# Mutating a nanobody against a DUF4325 domain-containing protein

The starting design was a nanobody (VHH) modelled against a DUF4325 domain-containing protein from the Patescibacteria group, possibly one domain of the full protein. Its three CDR loops lay across a site made of helices, a strand and adjoining loops.

Target sequence: MTIQISKYGSLLVSRPAGHDAYLSAKAYLLNDSLDKIELDFSGVEVMTPSWLDEFLTPLKKEYGNKVELKFIENPTVQASLATISASEGK

Starting nanobody: QVQLQESGGGLVQAGGSLRLSCTTSGFTIKYAILSWFRQAPGEEREFVGRINTGLGSTRYADSVKGRFTISRDNAKNTFYLQMNSLKTEDTAVYYCAALDLTRLQKYWGQGTQVTVSS

A model of the two together, with the target as the first chain:
């Protein structure tokens, strides 16, 4: 299935908003029988690591390698991904 | 199957230069965090530097700033560590690593030995 991230807004900046988006996706879109979850980042204008951590981190924990991201060219999306993935020392 | 393979390690005199290569297969480095780490005997693995290929931004450990440079060639799925002004304390096994941002998967190379003699 594909989740259009910009349906949660084009300015995705706060931790509470990211948490609410995750709960909405979990309630209405996600189930245990999914083979693949594609996250489409087209239409996102601004994203912060706080928003992304509240949405992506629990999703990746639950679905693992089933999660794929596309259209991540936006600089704030790439910077946010790099930040929440920062375990570079270990 | 993803694979990372380092090459270009060896013995070099202090003050010399060496270029390491990391050839990748099984994913594209276009949207990735590409990193170098090193490990000296009896030490924990230490961050050396990284490049975000989508943004072009780099970051280096303080111990190597101004001496080491990371670059990549997306068409060859290969990234590099240029090491200049080498010191004996740079002696270590150097590992490349890649985080594929589209799958959020991290991969490691097998390591290549760099030995800096006085």
């Amino acid at each position: 299935m594909t989740i259009q991230i910009s349906k949660y807004g084009s300015l995705l900046v706060s931790r509470p908003a990211g948490h609410d988006a995750y709960l909405s996706a979990k309630a209405y879109l996600l189930n245990d029988s999914l083979d693949k979850i594609e996250l489409d980042f087209s239409g996102v204008e601004v994203m912060t690591p706080s928003w992304l951590d509240e949405f992506l981190t629990p999703l990746k924990k639950e679905y693992g390698n089933k999660v794929e991201l596309k259209f991540i060219e936006n600089p704030t999306v790439q910077a946010s991904l790099a930040t929440i993935s920062a375990s570079e020392g270990k | 199957q993803v694979q990372l393979q380092e090459s270009g390690g060896g013995l070099v005199q202090a003050g010399g230069s060496l270029r390491l290569s990391c050839t990748t297969s099984g994913f594209t480095i276009k949207y990735a965090i590409l990193s170098w780490f090193r490990q000296a005997p009896g030490e924990e693995r230490e961050f050396v530097g990284r490049i975000n290929t989508g943004l072009g931004s780099t970051r280096y450990a303080d111990s190597v700033k101004g001496r080491f440079t990371i670059s990549r060639d997306n068409a060859k799925n290969t990234f590099y560590l240029q090491m200049n002004s080498l010191k004996t304390e740079d002696t270590a096994v150097y590992y490349c690593a890649a985080l594929d941002l589209t799958r959020l998967q991290k991969y490691w190379g097998q390591g290549t030995q760099v030995t800096v003699s006085s």

Numbering is sequential along each chain and follows no antibody scheme. In CDR1, Tyr31 rested on target Ile72, Glu73 and Gln78, while Leu55 in CDR2 covered target Pro75, Gln78 and Ala79. In CDR3, Thr102 paired its backbone with target Leu69, Arg103 formed a salt bridge with target Glu68, Leu104 nestled against target Leu56, Lys60 and Leu69, and Gln105 hydrogen-bonded to target Asn65. Framework residues Phe37 and Phe47 met target Gly89 and Glu88, respectively.

The binding outcomes here were all computed from predicted structures, with nothing measured. Each step mutated the incumbent, meaning the best nanobody up to that point.

## Step 1: Y31N+L55V

Two side chains were shortened: Tyr31, on target Ile72, Glu73 and Gln78, and Leu55, on target Pro75, Gln78 and Ala79. Computed binding went down, and the starting design stayed. The variant could not be placed reliably, so lost packing around target Gln78 is only a plausible explanation.

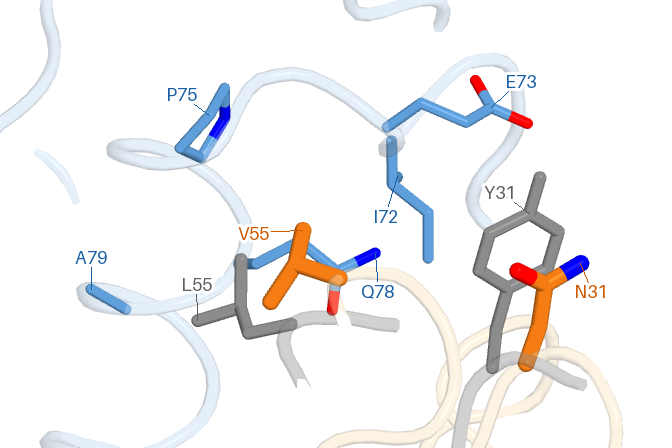
Y31N+L55V near target Ile72, Glu73, Pro75, Gln78 and Ala79, with old side chains gray, new ones orange and target residues blue. Throughout, dashed lines are the polar contacts of just the one model drawn; the description keeps to bonds found in a majority of the models.

## Step 2: L55Y+R103Y

Tyrosines replaced Leu55, on the target's Pro75 patch, and Arg103, which had the salt bridge to target Glu68 and a backbone hydrogen bond to target Lys60. The pair was predicted to be deleterious and was dropped. No dependable pose emerged, though losing the charge opposite the glutamate may have contributed.

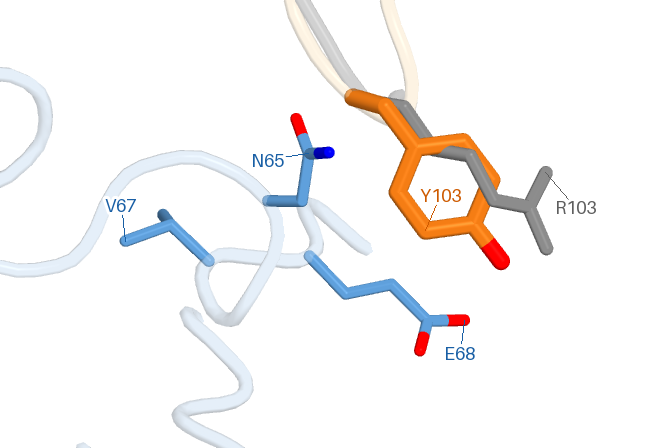
R103Y beside target Asn65, Val67 and Glu68.

## Step 3: G54I+L55F

Gly54, which only grazed target Gln78, became isoleucine, and its helix-facing neighbor Leu55 became phenylalanine. The modelled interface deteriorated, leaving the incumbent in place. The new geometry was uncertain, but the added bulk could have crowded CDR2 or altered its turn.

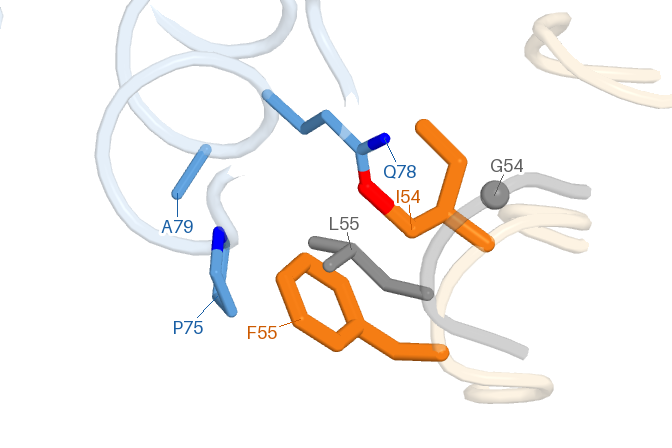
G54I+L55F with target Pro75, Gln78 and Ala79.

## Step 4: N52Y+R103H

This step enlarged Asn52, in faint contact with target Gln78 and Ala82, and exchanged the salt-bridging Arg103 for histidine. Predicted binding fell and neither mutation was kept. There was no trustworthy complex to inspect, although a shorter, mostly neutral histidine would be a poorer partner for target Glu68.

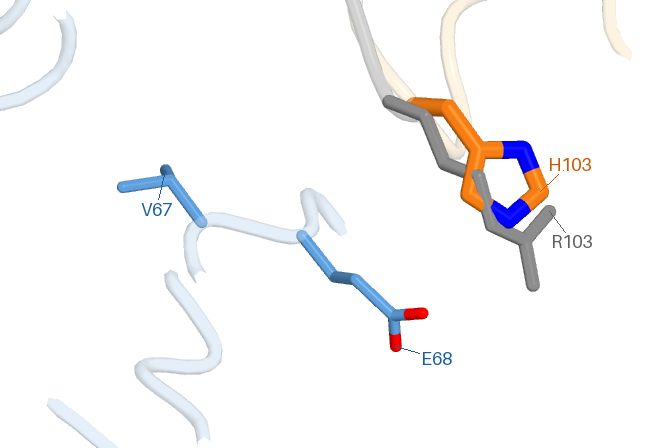
R103H next to target Val67 and Glu68.

## Step 5: G54P+L99I

Both original residues were marginal contacts, Gly54 with target Gln78 and Leu99 with target Ser85. The mutations were predicted to be deleterious and were set aside. With the variant's placement unresolved, contacts do not explain this result. Proline may have restricted a backbone that needed glycine's freedom.

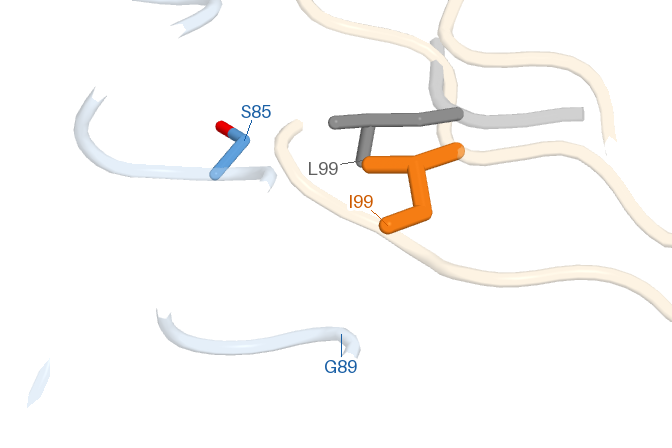
L99I near target Ser85 and Gly89.

## Step 6: N52S+R103S

Serine replaced both Asn52, at the fringe of target Gln78 and Ala82, and Arg103, opposite target Glu68. Computed binding declined, so the incumbent stood. No reliable pose was found. Serine cannot form the salt bridge, but its effect could not be separated from the CDR2 change.

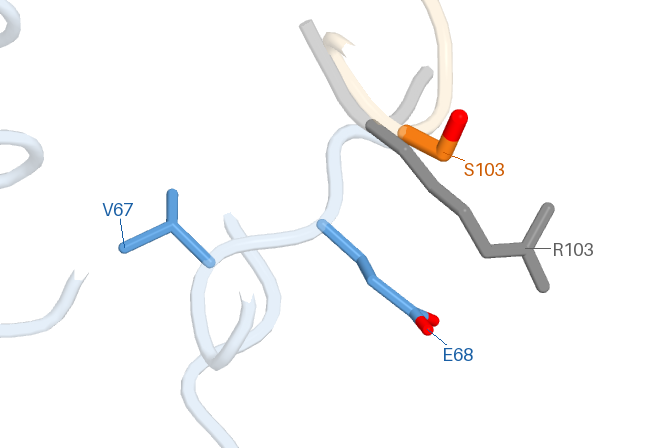
R103S alongside target Val67 and Glu68.

## Step 7: R50Y+K106T

Two positive charges were removed: Arg50, which brushed target Glu88, and Lys106, which brushed target Lys90. The modelled interface deteriorated and the pair was discarded. Such light contacts explain little, and the variant had no convincing pose. Weaker attraction to target Glu88 is one possibility.

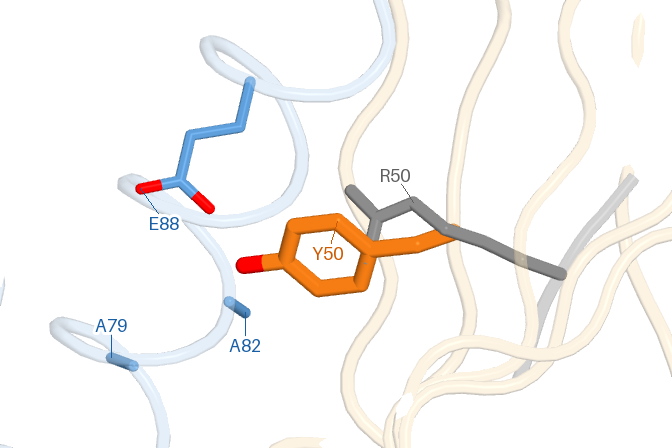
R50Y with target Ala79, Ala82 and Glu88.

## Step 8: L99Y+L101F

Two CDR3 leucines became aromatic. Leu99 had hardly reached target Ser85, and Leu101 had only skimmed target Leu69, Ile72 and Leu81. Computed binding went up, making this the incumbent.

Tyr99 now lay against target Ser85 and Glu88, and Phe101 against target Leu81 and Ala82. The nanobody's Lys106 also gained a hydrogen bond to the backbone of target Glu88. The broad rings probably covered helix surface that the leucines had left open, though neither can be credited alone.

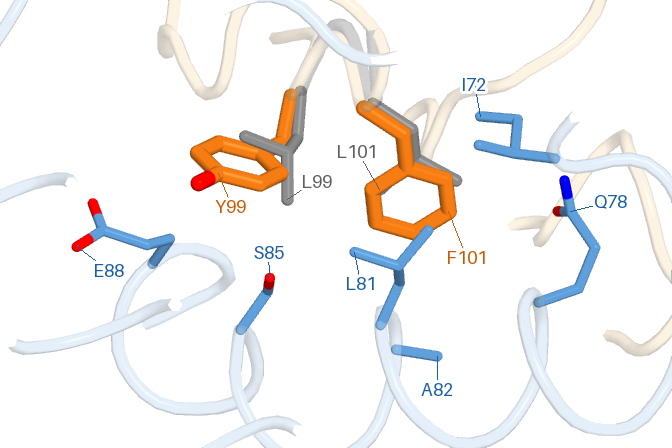
L99Y+L101F among target Ile72, Gln78, Leu81, Ala82, Ser85 and Glu88.

## Step 9: Y99L+R103Q

Tyr99, on target Ser85 and Glu88, reverted to leucine. Arg103, by now only loosely touching target Lys60, Val67 and Glu68, became glutamine. The modelled interface deteriorated sharply, and the incumbent was retained. No credible pose remained. Losing the ring's packing is a reasonable suspect, but the arginine may still have mattered.

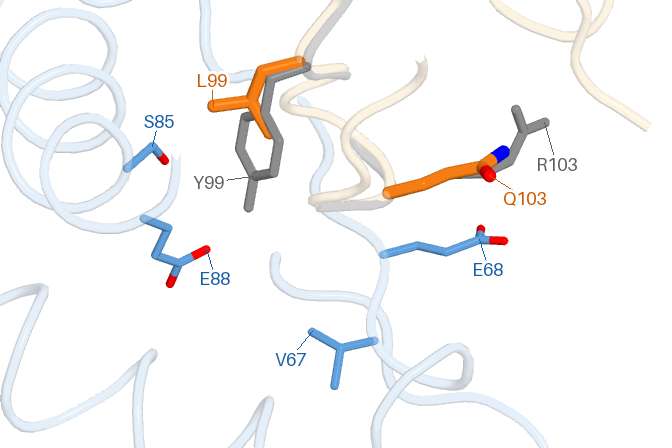
Y99L+R103Q with target Val67, Glu68, Ser85 and Glu88.

## Step 10: G54P+K106A

Proline replaced Gly54, at the edge of target Gln78, and alanine replaced Lys106, which leaned on target Glu88 and bonded to its backbone. This was predicted to be strongly deleterious and was not carried forward. The binding mode was unclear, so a distorted CDR2, lost lysine contacts or both could have been responsible.

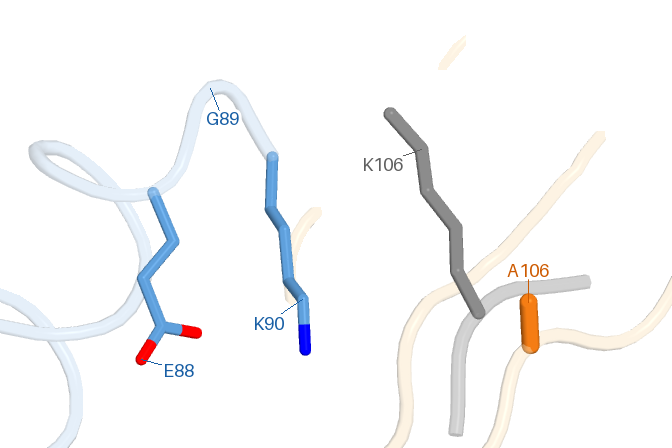
K106A near target Glu88, Gly89 and Lys90.

## Step 11: Y31N+L104F

Tyr31, on target Ile72, Glu73 and Gln78, was made smaller, while Leu104, against target Leu56, Lys60 and Leu69, was made larger. Computed binding went down and the incumbent held.

Asn31 still touched target Ile72 and hydrogen-bonded to target Gln78, but left target Glu73. Phe104 kept target Leu56 and Lys60 and reached target Leu81, Ile84 and Glu88, giving up target Leu69 and a backbone hydrogen bond to target Lys60. Elsewhere, Tyr99 gained a hydrogen bond to target Glu88, Lys106 lost its own, and Leu55 came off target Ala79. The nanobody seems to have shifted, with the new contacts failing to repay the old.

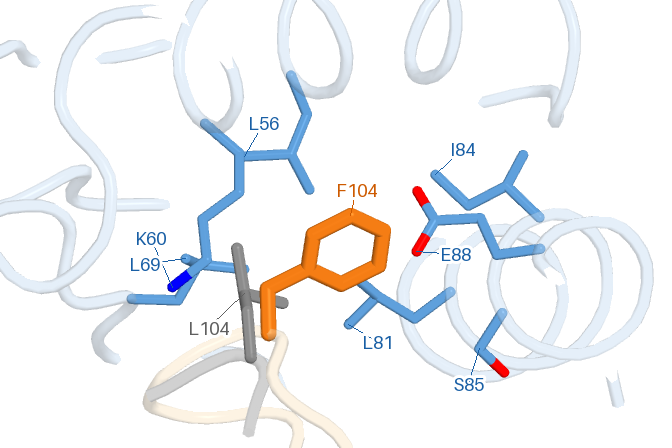
L104F among target Leu56, Lys60, Leu69, Leu81, Ile84 and Glu88.

## Step 12: Y31F+F101S

Tyr31 lost its hydroxyl beside target Ile72, Glu73 and Gln78, and Phe101, on target Leu81 and Ala82, became serine. Predicted binding dropped steeply, and both mutations were rejected. The variant could not be positioned with confidence. A small polar residue would cover that hydrophobic patch poorly, although the missing tyrosine hydroxyl may also have counted.

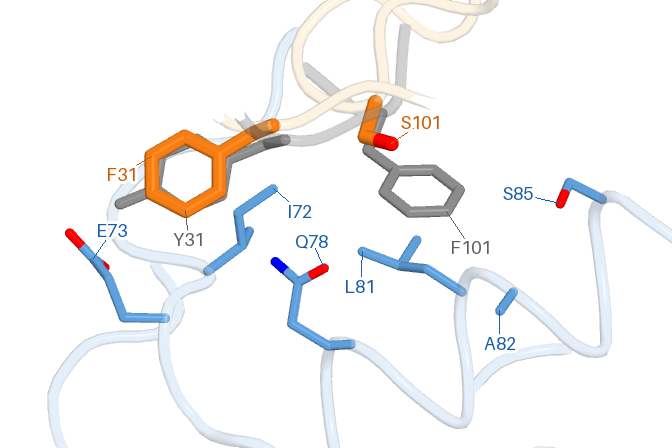
Y31F+F101S with target Ile72, Glu73, Gln78, Leu81, Ala82 and Ser85.

## Step 13: T102N+K106R

Thr102, backbone-paired with target Leu69, became asparagine, and Lys106, on target Glu88, became arginine. The modelled interface improved, and both mutations joined the incumbent.

Asn102 preserved the pairing and added a hydrogen bond to the backbone of target Leu69. Arg106 retained the lysine's contacts and formed a salt bridge with target Glu88. Reinforcing existing contacts with extra polar bonds likely helped, at one site or both.

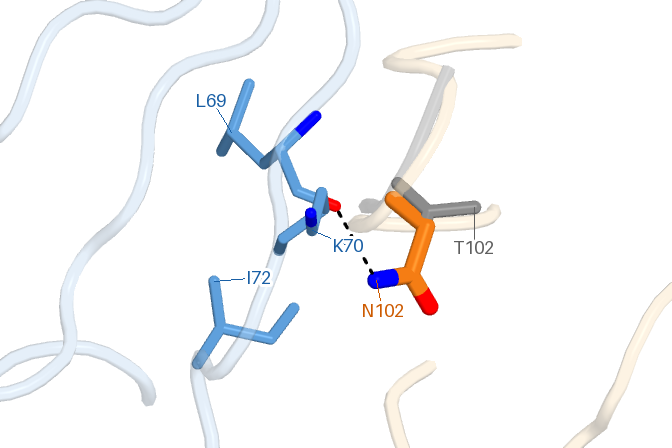
T102N beside target Leu69, Lys70 and Ile72.

## Step 14: I33V+N102P

Ile33, scarcely in contact with target Ala82, was trimmed to valine, and Asn102, bonded to target Leu69, became proline. The combination was predicted to be beneficial and became the incumbent.

Val33 settled onto target Ala82. Pro102 gave up asparagine's extra bond but met target Ile72 and kept the backbone pairing, which proline can do through its carbonyl. Phe101 also reached target Ile72, Asn52 bonded to the backbone of target Gln78, and Arg106 moved its hydrogen bond from the backbone of target Glu88 to that of Ser85. Closer nonpolar packing and a stiffer CDR3 may explain the gain.

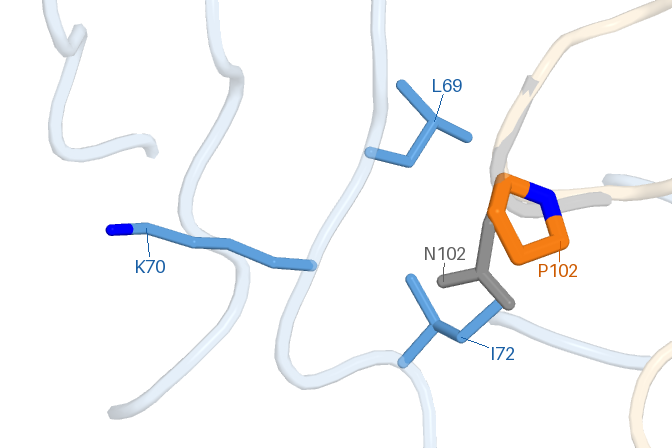
N102P beside target Leu69, Lys70 and Ile72.

## Step 15: L55Q+R106A

Leu55, on target Pro75, Gln78 and Ala79, was made polar. Arg106, which bonded to target Ser85 and rested on target Gly89, was cut to alanine. Computed binding fell a long way, so the incumbent remained. No pose was well supported. Glutamine presumably suited the proline and alanine patch less well, and alanine could not supply arginine's reach.

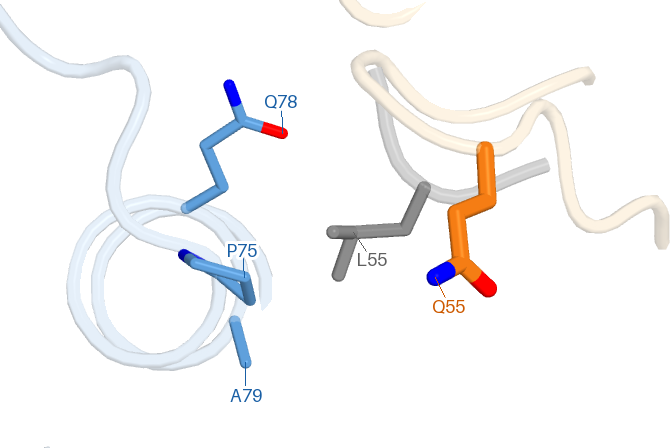
L55Q with target Pro75, Gln78 and Ala79.

## Step 16: G54R+Y99R

Arginines replaced Gly54, just touching target Gln78, and Tyr99, which lay on target Ser85. The modelled interface deteriorated badly and the variant was abandoned. Its placement was doubtful, but a flexible charged chain may have substituted poorly for the flat ring, the glycine or both.

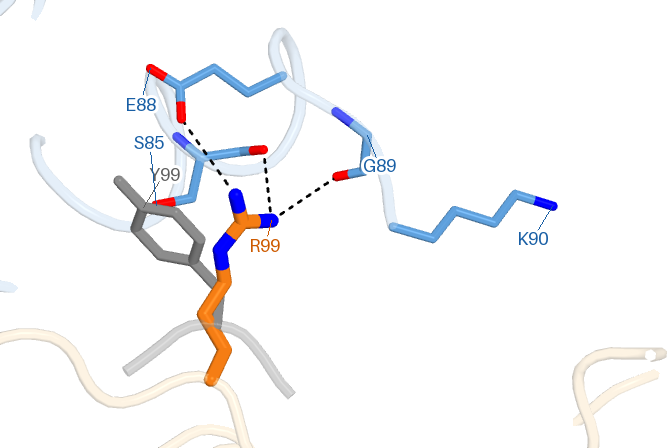
Y99R near target Ser85, Glu88, Gly89 and Lys90.

## Step 17: Y99L+R106L

Tyr99 and Arg106, both in contact with target Ser85, became leucines. The prediction was strongly deleterious, and neither was adopted. No firm pose was obtained. Leucine offers neither a ring nor side-chain hydrogen bonds, which suggests that hydrophobicity alone was insufficient at this end of the helix.

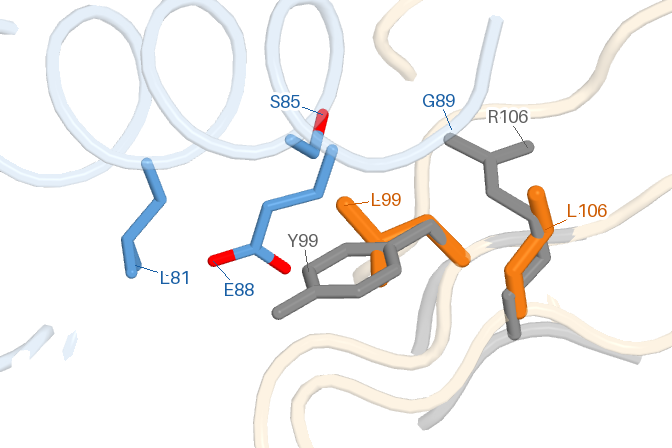
Y99L+R106L laid onto the earlier design's pose, with target Leu81, Ser85, Glu88 and Gly89.

## Step 18: N52V+S57T

Asn52, hydrogen-bonded to the backbone of target Gln78, became valine. Ser57, which had no consistent target contact, became threonine. Computed binding went up substantially, and the variant took over as incumbent.

Val52 traded the hydrogen bond for packing against target Ala82, while Thr57 still made no lasting contact. Valine plausibly extended the nonpolar cover that Val33 and Phe101 gave that alanine. An indirect effect of threonine on CDR2 cannot be excluded.

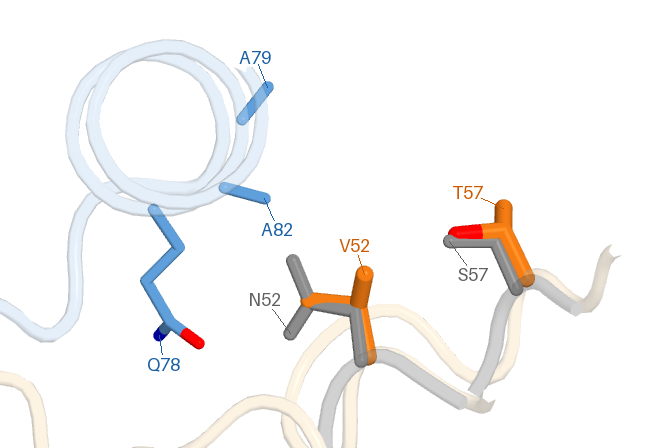
N52V+S57T with target Gln78, Ala79 and Ala82.

## The resulting design and what the target favors

The best design overall came from step 18. It carried I33V+N52V+S57T+L99Y+L101F+T102P+K106R, and its confidently modelled interface was much improved over the start.

Final nanobody: QVQLQESGGGLVQAGGSLRLSCTTSGFTIKYAVLSWFRQAPGEEREFVGRIVTGLGTTRYADSVKGRFTISRDNAKNTFYLQMNSLKTEDTAVYYCAAYDFPRLQRYWGQGTQVTVSS

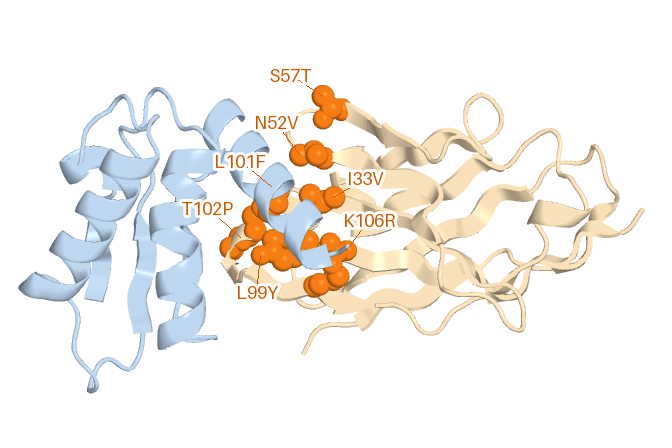
The final complex, with the target pale blue, the nanobody pale orange and side chains that differ from the start as orange spheres.

The predictions favored nonpolar cover along the target helix from Pro75 to Ser85. That meant leucine at binder position 55, compact valines at 33 and 52 around target Ala82, and aromatic rings at 99 and 101. Tyr99 lay on target Ser85, while Phe101 spanned target Ile72, Gln78, Leu81 and Ala82.

Beside the helix, the preferred model had Tyr31 resting on target Ile72 and hydrogen-bonding to target Glu73, and Pro102 backbone-paired with target Leu69. An aliphatic Leu104 fitted against target Leu56, Lys60, Val67 and Leu69, and a polar Gln105 bonded to target Asn65.

The predictions also leaned toward keeping the binder's Gly54, Arg103 and a long basic residue at 106, although none was a main contact in the final model. They disfavored variants that removed the rings at 99 or 101, replaced Tyr31 or Leu55, or enlarged Leu104. Because every mutation was tried with a partner, these preferences are firmer for the combinations than for any single residue.